A binder for this site faces a mixed chemical problem. The surface is mostly helical, edged by loops, and rich in leucines and aromatic rings, with an aspartate and an arginine among them. Covering it means burying greasy side chains while leaving its polar groups with partners or access to water.

The target is an archaeal CRAL-TRIO domain-containing protein, possibly just one domain of it: MIPPINVLFMGSGAVPQIVWAMKVRKERRQQLVDYIEEVGSRYPEGCPLLLLYDFIFMWHLSTRWLYDMLAQLRYERVVVCPRPFHYIVVRKGV

The starting binder is an antibody Fv with a heavy and a light chain: VH: QVQLVQSGAEVKKPGSSVKVSCKASGGSYNFRLGYISWVRQAPGQGLEWMGGIFLISGRTNYAQKFQGRVTITADESTSTAYMELSSLRSEDTAVYYCARAEPDLFLEVWGQGTTVTVSS VL: DIQMTQSPSSVSTSVGDRVTITCRASQDIYSKLAWYQQKPGKAPKLLIYDASTLESGVPSRFSGSGSGTDFTLTISTLQPEDFATYYCQQNFDLLLTFGGGTKVDIK

All structures and binding effects here are model predictions, and experiments might show otherwise. Residues are numbered sequentially along each chain, not by an antibody convention. Each trial mutates the running best, which at first is the starting design.

## Trial 1: heavy 105

Problem: Heavy L105, in CDR-H3, rests against target L50 and Y53. Is the L105S variant going to bind the target worse?

Solution: Yes, it is predicted to bind far worse, and is dropped. No reliable pose emerges. Serine is small and polar, so it probably cannot supply the nonpolar surface that leucine offers these two residues.

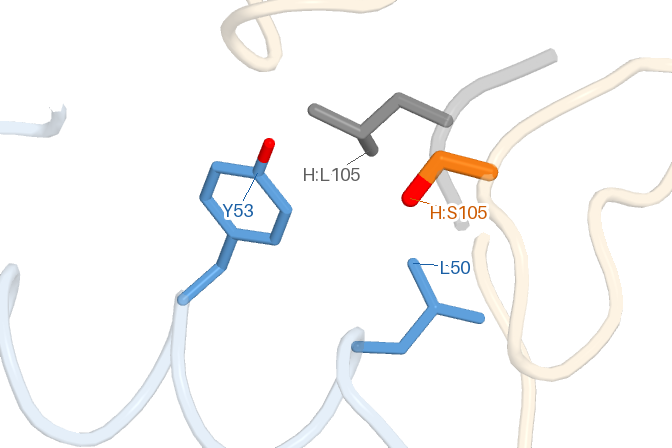
Heavy L105S beside target L50 and Y53, with the old side chain gray, the new one orange and target residues blue. Only one of the repeated predictions is pictured each time, with dashes for its possible hydrogen bonds; the text goes by what most predictions agree on, which may be fewer bonds.

## Trial 2: heavy 54 and 105, light 49

Problem: Heavy F54, in CDR-H2, touches target L50, Y53 and D54, heavy L105 touches L50 and Y53, and light framework residue Y49 touches F85. Would heavy F54H + heavy L105F + light Y49W leave the binder binding any differently from the running best?

Solution: Yes, more weakly in the prediction, so the starting design stays. Heavy H54 hydrogen-bonds to the backbone of target L50 and reaches F57, heavy F105 keeps the leucine's partners, and light W49 adds P84. However, heavy S57 and R59 lose their polar bonds to target D54. That may outweigh the gains, though no single mutation can be blamed.

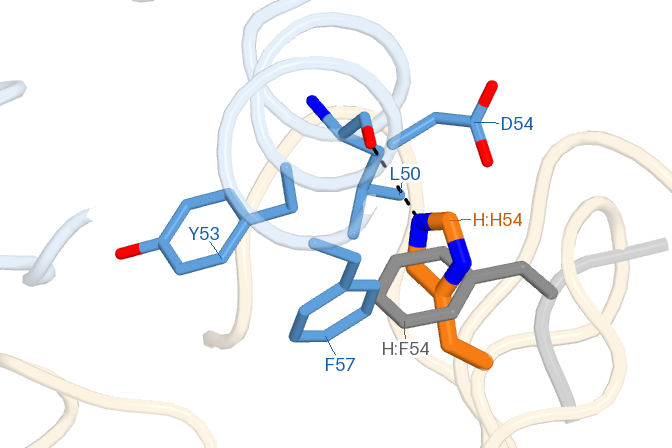
Heavy F54H with target L50, Y53, D54 and F57.

## Trial 3: light 92

Problem: Light F92, in CDR-L3, lies against target T63 and Y67. Does F92W confer improved recognition of the target?

Solution: Yes, predicted recognition improves greatly, and this variant becomes the running best. Light W92 contacts target T63, R64 and Y67, while its backbone hydrogen-bonds to Y53 and T63. Light K32 now hydrogen-bonds to target Y67, and heavy D104 gives up its bond to Y53. The larger ring plausibly covers this helical patch more fully and settles the loop against it.

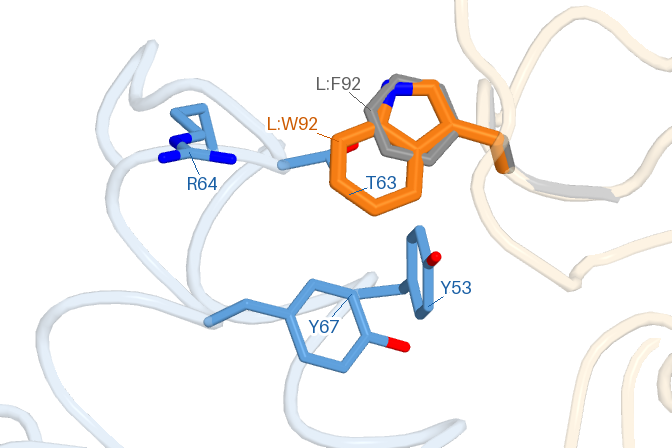
Light F92W in superposition, with target Y53, T63, R64 and Y67.

## Trial 4: heavy 101

Problem: Heavy A101, in CDR-H3, only grazes target L50. Is the A101F variant a weaker or stronger partner for the target?

Solution: Weaker, the model suggests, so alanine stays. The ring makes hardly more contact with target L50, while heavy P103 and light Y49 both lose touch with target F85. The added bulk may shift the loop without finding a useful surface of its own.

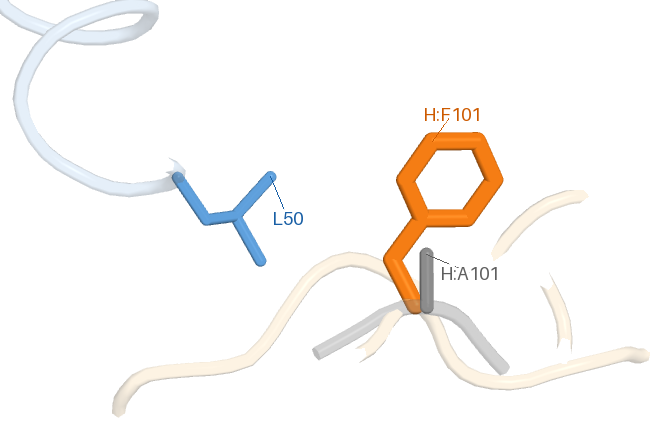
Heavy A101F near target L50.

## Trial 5: heavy 57 and 59, light 94

Problem: In CDR-H2, heavy S57 hydrogen-bonds to target D54, and heavy R59 forms a salt bridge with it while touching F57 and M58. Light L94, in CDR-L3, also meets target F57. Would heavy S57G + heavy R59Y + light L94I be preferred over the running best for engaging the target?

Solution: No, the running best is expected to bind far better. The variant cannot be placed with confidence. Removing both a hydroxyl and a positive charge from beside target D54 is a plausible cause, but this trial cannot separate the three mutations.

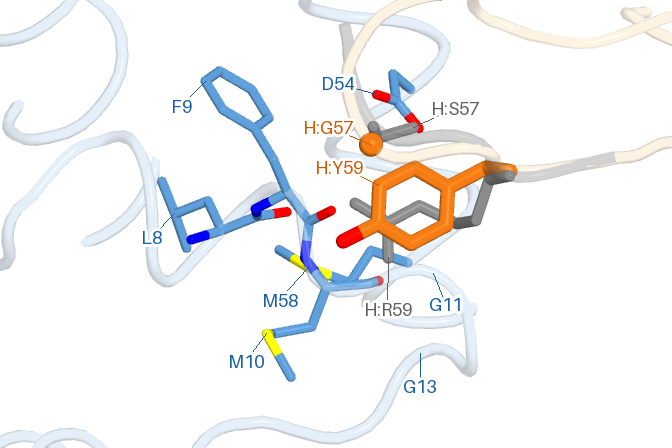
Heavy S57G and R59Y in superposition, with target residues including F9, D54 and M58.

## Trial 6: heavy 59

Problem: Heavy R59 pairs with target D54 and lies along F57 and M58. Were the binder to carry R59W, how would it fare relative to the running best?

Solution: Likely worse, according to the model, so arginine stays. Tryptophan keeps the contact with target F57 but loses M58 and the salt bridge. Light W92 also loses its backbone bond to target Y53. A neutral ring apparently cannot replace a side chain that offers both charge and a long stem for packing.

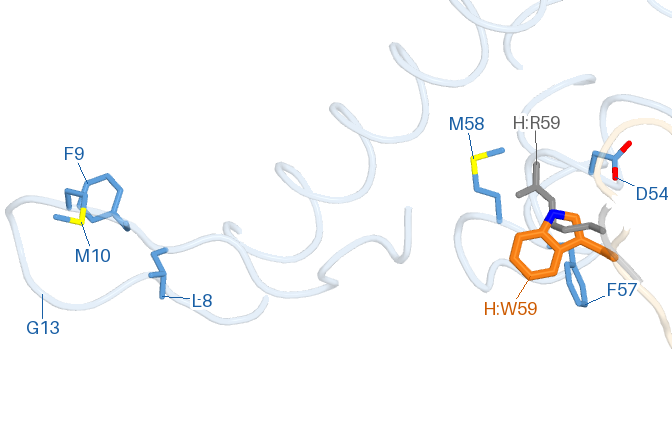
Heavy R59W with target residues including D54, F57 and M58.

## Trial 7: heavy 104

Problem: Heavy D104, in CDR-H3, sits against target L49 and F85. Is the D104E variant going to bind the target worse?

Solution: Yes, predicted binding is worse, and the mutation is not kept. Glutamate holds both contacts and even adds a hydrogen bond to target Y67, so the contacts alone do not explain the result. Perhaps a longer charged side chain is costly to hold between nonpolar neighbors.

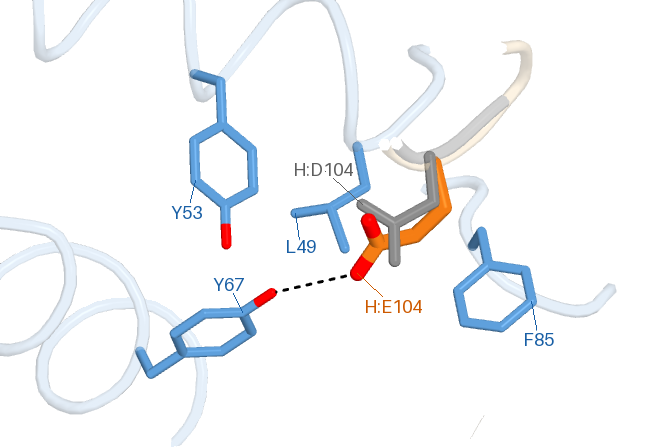
Heavy D104E with target L49, Y53, Y67 and F85.

## Trial 8: heavy 57

Problem: Heavy S57 hydrogen-bonds to target D54. Would S57D leave the binder binding any differently from the running best?

Solution: Yes, far more weakly by prediction, so serine stays. The model finds no convincing pose. The mutation replaces a hydrogen-bond donor with a carboxylate facing another carboxylate, and repulsion is the likely penalty.

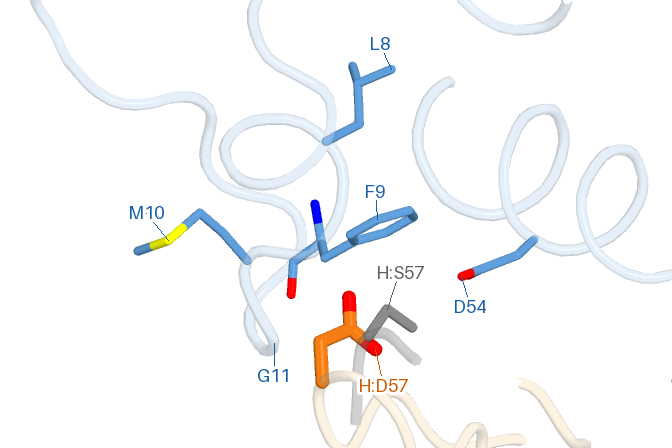
Heavy S57D in superposition, with target residues including F9, M10 and D54.

## Trial 9: heavy 33

Problem: Heavy L33, in CDR-H1, touches target Y43. Does L33F confer improved recognition of the target?

Solution: No, computed recognition worsens, and leucine stays. Phenylalanine touches the same tyrosine and gains no other partner. The contacts leave this loss unexplained.

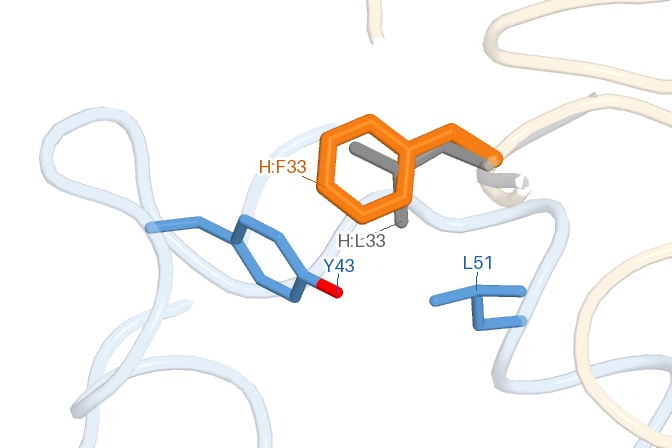
Heavy L33F with target Y43 and L51.

## Trial 10: heavy 102

Problem: Heavy E102, in CDR-H3, makes only glancing contact with target L50. Is the E102V variant a weaker or stronger partner for the target?

Solution: Weaker, it appears from the model, so it is set aside. Valine engages target L50 no better. Heavy L33 gains target P48, and Y53 trades its hydrogen bond with light W92 for one with heavy D104. Any harm is probably indirect, through the shape of the loop.

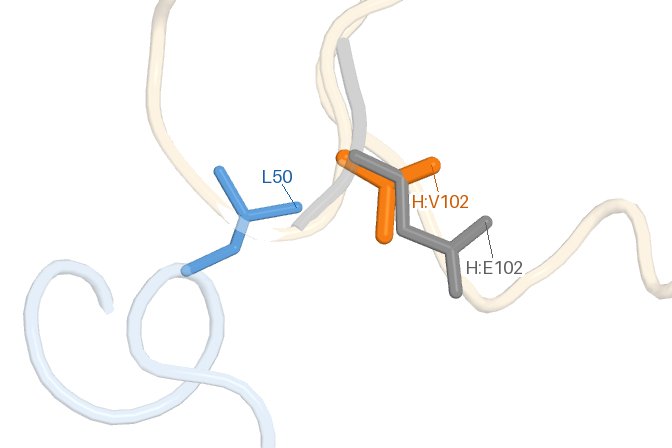
Heavy E102V near target L50.

## Trial 11: heavy 34

Problem: Heavy G34, in CDR-H1, scarcely reaches target L50. Would the G34P variant be preferred over the running best for engaging the target?

Solution: No; neither is predicted to bind clearly better, and the running best stands. Proline does settle against target L50, but neighboring heavy L33 loses Y43, and light K32 moves its hydrogen bond from Y67 to Y53. Gains and losses seem to cancel.

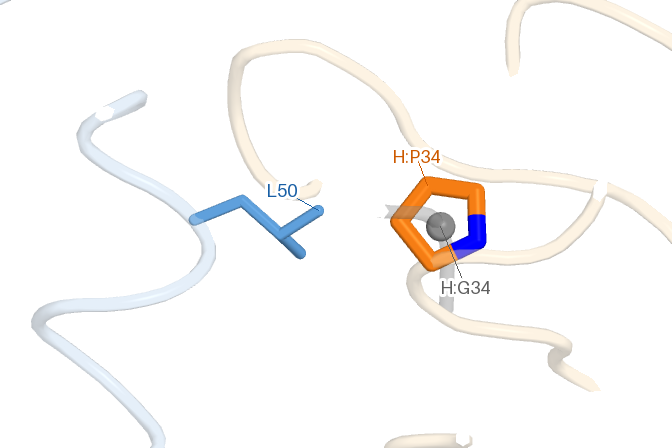
Heavy G34P near target L50.

## Trial 12: heavy 104

Problem: Heavy D104 still lies against target L49 and F85. Were the binder to carry D104A, how would it fare relative to the running best?

Solution: Likely better, the model indicates, and D104A joins light F92W in the running best. Alanine keeps target F85 but no longer reaches L49, and light K32 packs against target Y67 instead of hydrogen-bonding to it. Together with D104E, this suggests that a carboxylate is a burden here. A methyl group avoids the cost of drawing a charge out of water.

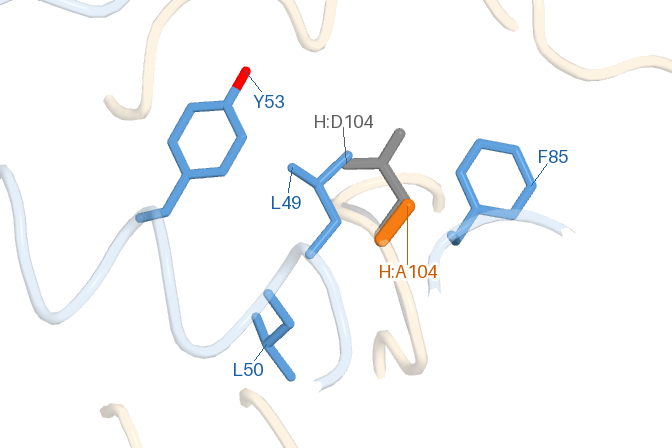
Heavy D104A with target L49, L50, Y53 and F85.

## Trial 13: heavy 103, light 49 and 93

Problem: Heavy P103, in CDR-H3, nestles against target P48, F85 and H86 and makes backbone-to-backbone hydrogen bonds with L49 and L50. Light Y49 touches target F85, and light D93, in CDR-L3, brushes T63. Is heavy P103K + light Y49G + light D93R going to bind the target worse?

Solution: Yes, far worse in the prediction, and none is kept. No dependable pose results. Losing proline may loosen a well-fitted backbone, and glycine removes a ring from beside target F85, but each mutation's share is unknown.

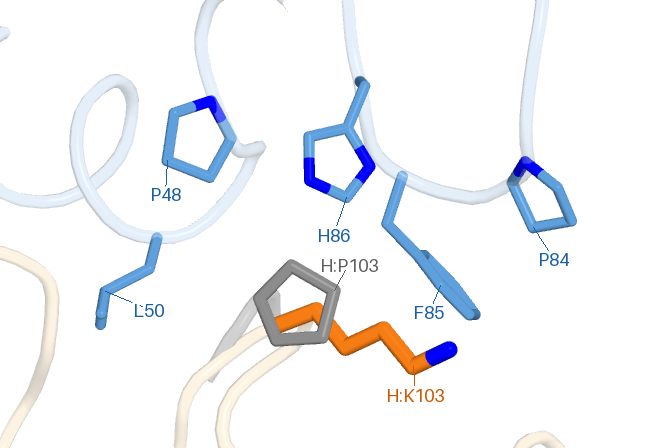
Heavy P103K in superposition, with target P48, L50, P84, F85 and H86.

## Trial 14: heavy 102 and 105, light 30

Problem: In the running best, heavy E102 touches target L50, heavy L105 touches Y53, and light Y30, in CDR-L1, lies just within reach of R64. Would heavy E102F + heavy L105Y + light Y30D leave the binder binding any differently?

Solution: Yes, it is expected to bind far more weakly, and is discarded. The pose is too uncertain to show whether the new aspartate pairs with target R64. Two extra rings might crowd CDR-H3, though nothing isolates that cause.

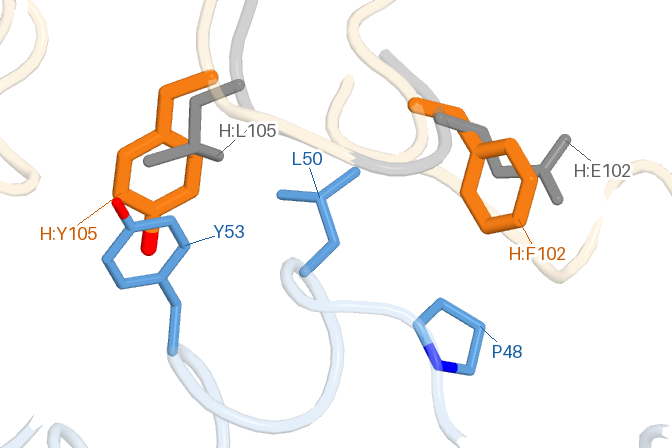
Heavy E102F and L105Y with target P48, L50 and Y53.

## Trial 15: heavy 54, 105 and 106

Problem: Heavy F54 covers target L50, Y53 and D54, heavy L105 meets Y53, and heavy F106, in CDR-H3, meets F85. Does heavy F54K + L105I + F106D confer improved recognition of the target?

Solution: No, predicted recognition worsens sharply, and the running best holds. The variant has no trustworthy pose. Lysine could in principle pair with target D54, but exchanging two aromatic rings for charges probably sacrifices too much nonpolar contact. The isoleucine's effect cannot be told apart.

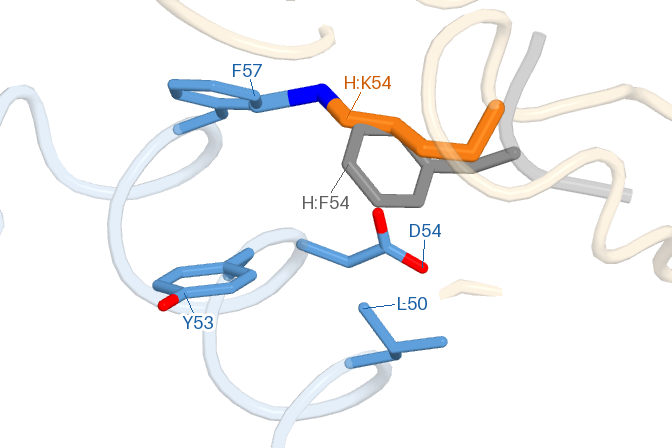
Heavy F54K with target L50, Y53, D54 and F57.

## Trial 16: heavy 59

Problem: Heavy R59 still bridges to target D54 and touches F57 and M58. Is the R59Y variant, with no accompanying mutation, a weaker or stronger partner for the target?

Solution: Much weaker, as modelled, so arginine remains. Like tryptophan, tyrosine retains only target F57, and light W92 again loses its backbone bond to Y53 and its packing against T63. New contacts from heavy L105 and light L94 do not compensate. Both aromatic replacements point to the salt bridge as a likely anchor.

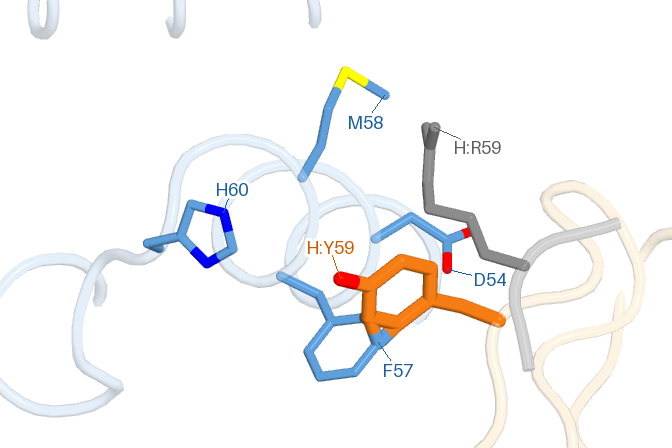
Heavy R59Y with target D54, F57, M58 and H60.

## Trial 17: heavy 35 and 60, light 91

Problem: Heavy Y35, in CDR-H1, rests on target L50, and heavy T60, in CDR-H2, skims F57. The backbone of light N91, in CDR-L3, hydrogen-bonds to target Y53. Would heavy Y35S + heavy T60A + light N91D be preferred over the running best for engaging the target?

Solution: Yes, it is predicted to bind better, and all three are carried forward. Heavy S35 still touches target L50, heavy A60 remains marginal, and light D91 now only brushes Y53. Heavy E102 loses its contact with target L50. These contacts do not account for the gain. Smaller side chains may relieve crowding, but no one mutation can be credited.

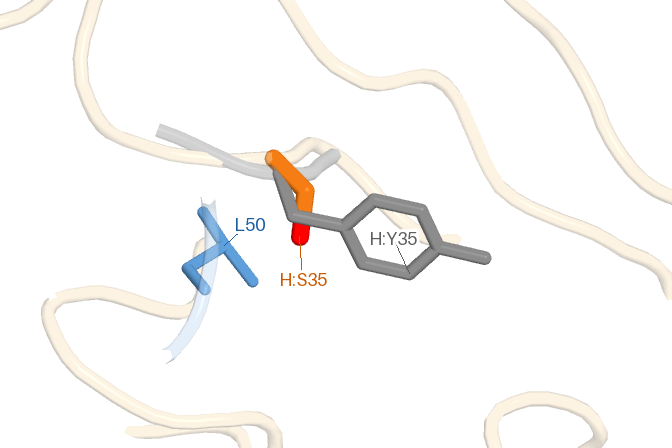
Heavy Y35S in superposition, beside target L50.

## What the target wants

The overall best design carries heavy Y35S + T60A + D104A and light N91D + F92W: VH: QVQLVQSGAEVKKPGSSVKVSCKASGGSYNFRLGSISWVRQAPGQGLEWMGGIFLISGRANYAQKFQGRVTITADESTSTAYMELSSLRSEDTAVYYCARAEPALFLEVWGQGTTVTVSS VL: DIQMTQSPSSVSTSVGDRVTITCRASQDIYSKLAWYQQKPGKAPKLLIYDASTLESGVPSRFSGSGSGTDFTLTISTLQPEDFATYYCQQDWDLLLTFGGGTKVDIK

It is predicted to bind far better than the starting design, with a confidently modelled interface.

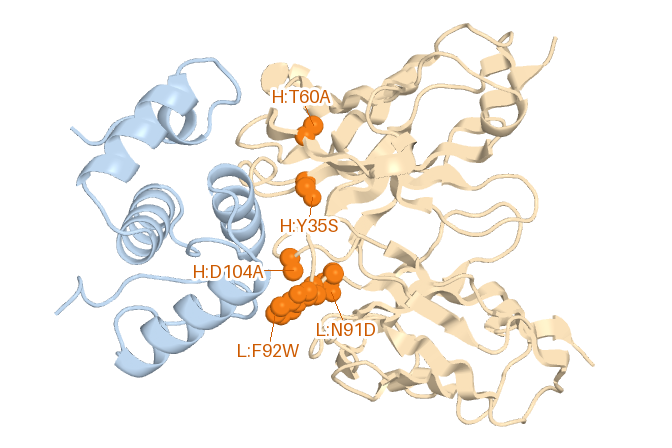
The whole final complex, with the target pale blue, the binder pale orange and the side chains that differ from the start as orange spheres.

The predictions favor polar partners for target D54: a hydrogen-bond donor at heavy 57, as serine provides, and arginine at heavy 59. They disfavor an acid at the first position and an aromatic ring at the second.

Elsewhere they mostly favor well-fitted nonpolar side chains. Tryptophan at light 92, against target T63, R64 and Y67, gives the largest predicted gain from a single mutation. Leucine at heavy 105 covers target Y53, and alanine suits heavy 104, beside F85, better than either acid. The best design also keeps heavy F54 over target L50 and Y53, heavy P103 bonded to the backbone of L49 and L50, and heavy F106 and light Y49 against F85. These four are changed only in combinations, so their individual worth is less certain.

The predictions argue against serine at heavy 105, phenylalanine at heavy 33 or 101, and valine at heavy 102. An extra contact is not enough to make a better design: the variants that fare best keep the partners of target D54 in place while they refine the fit nearby.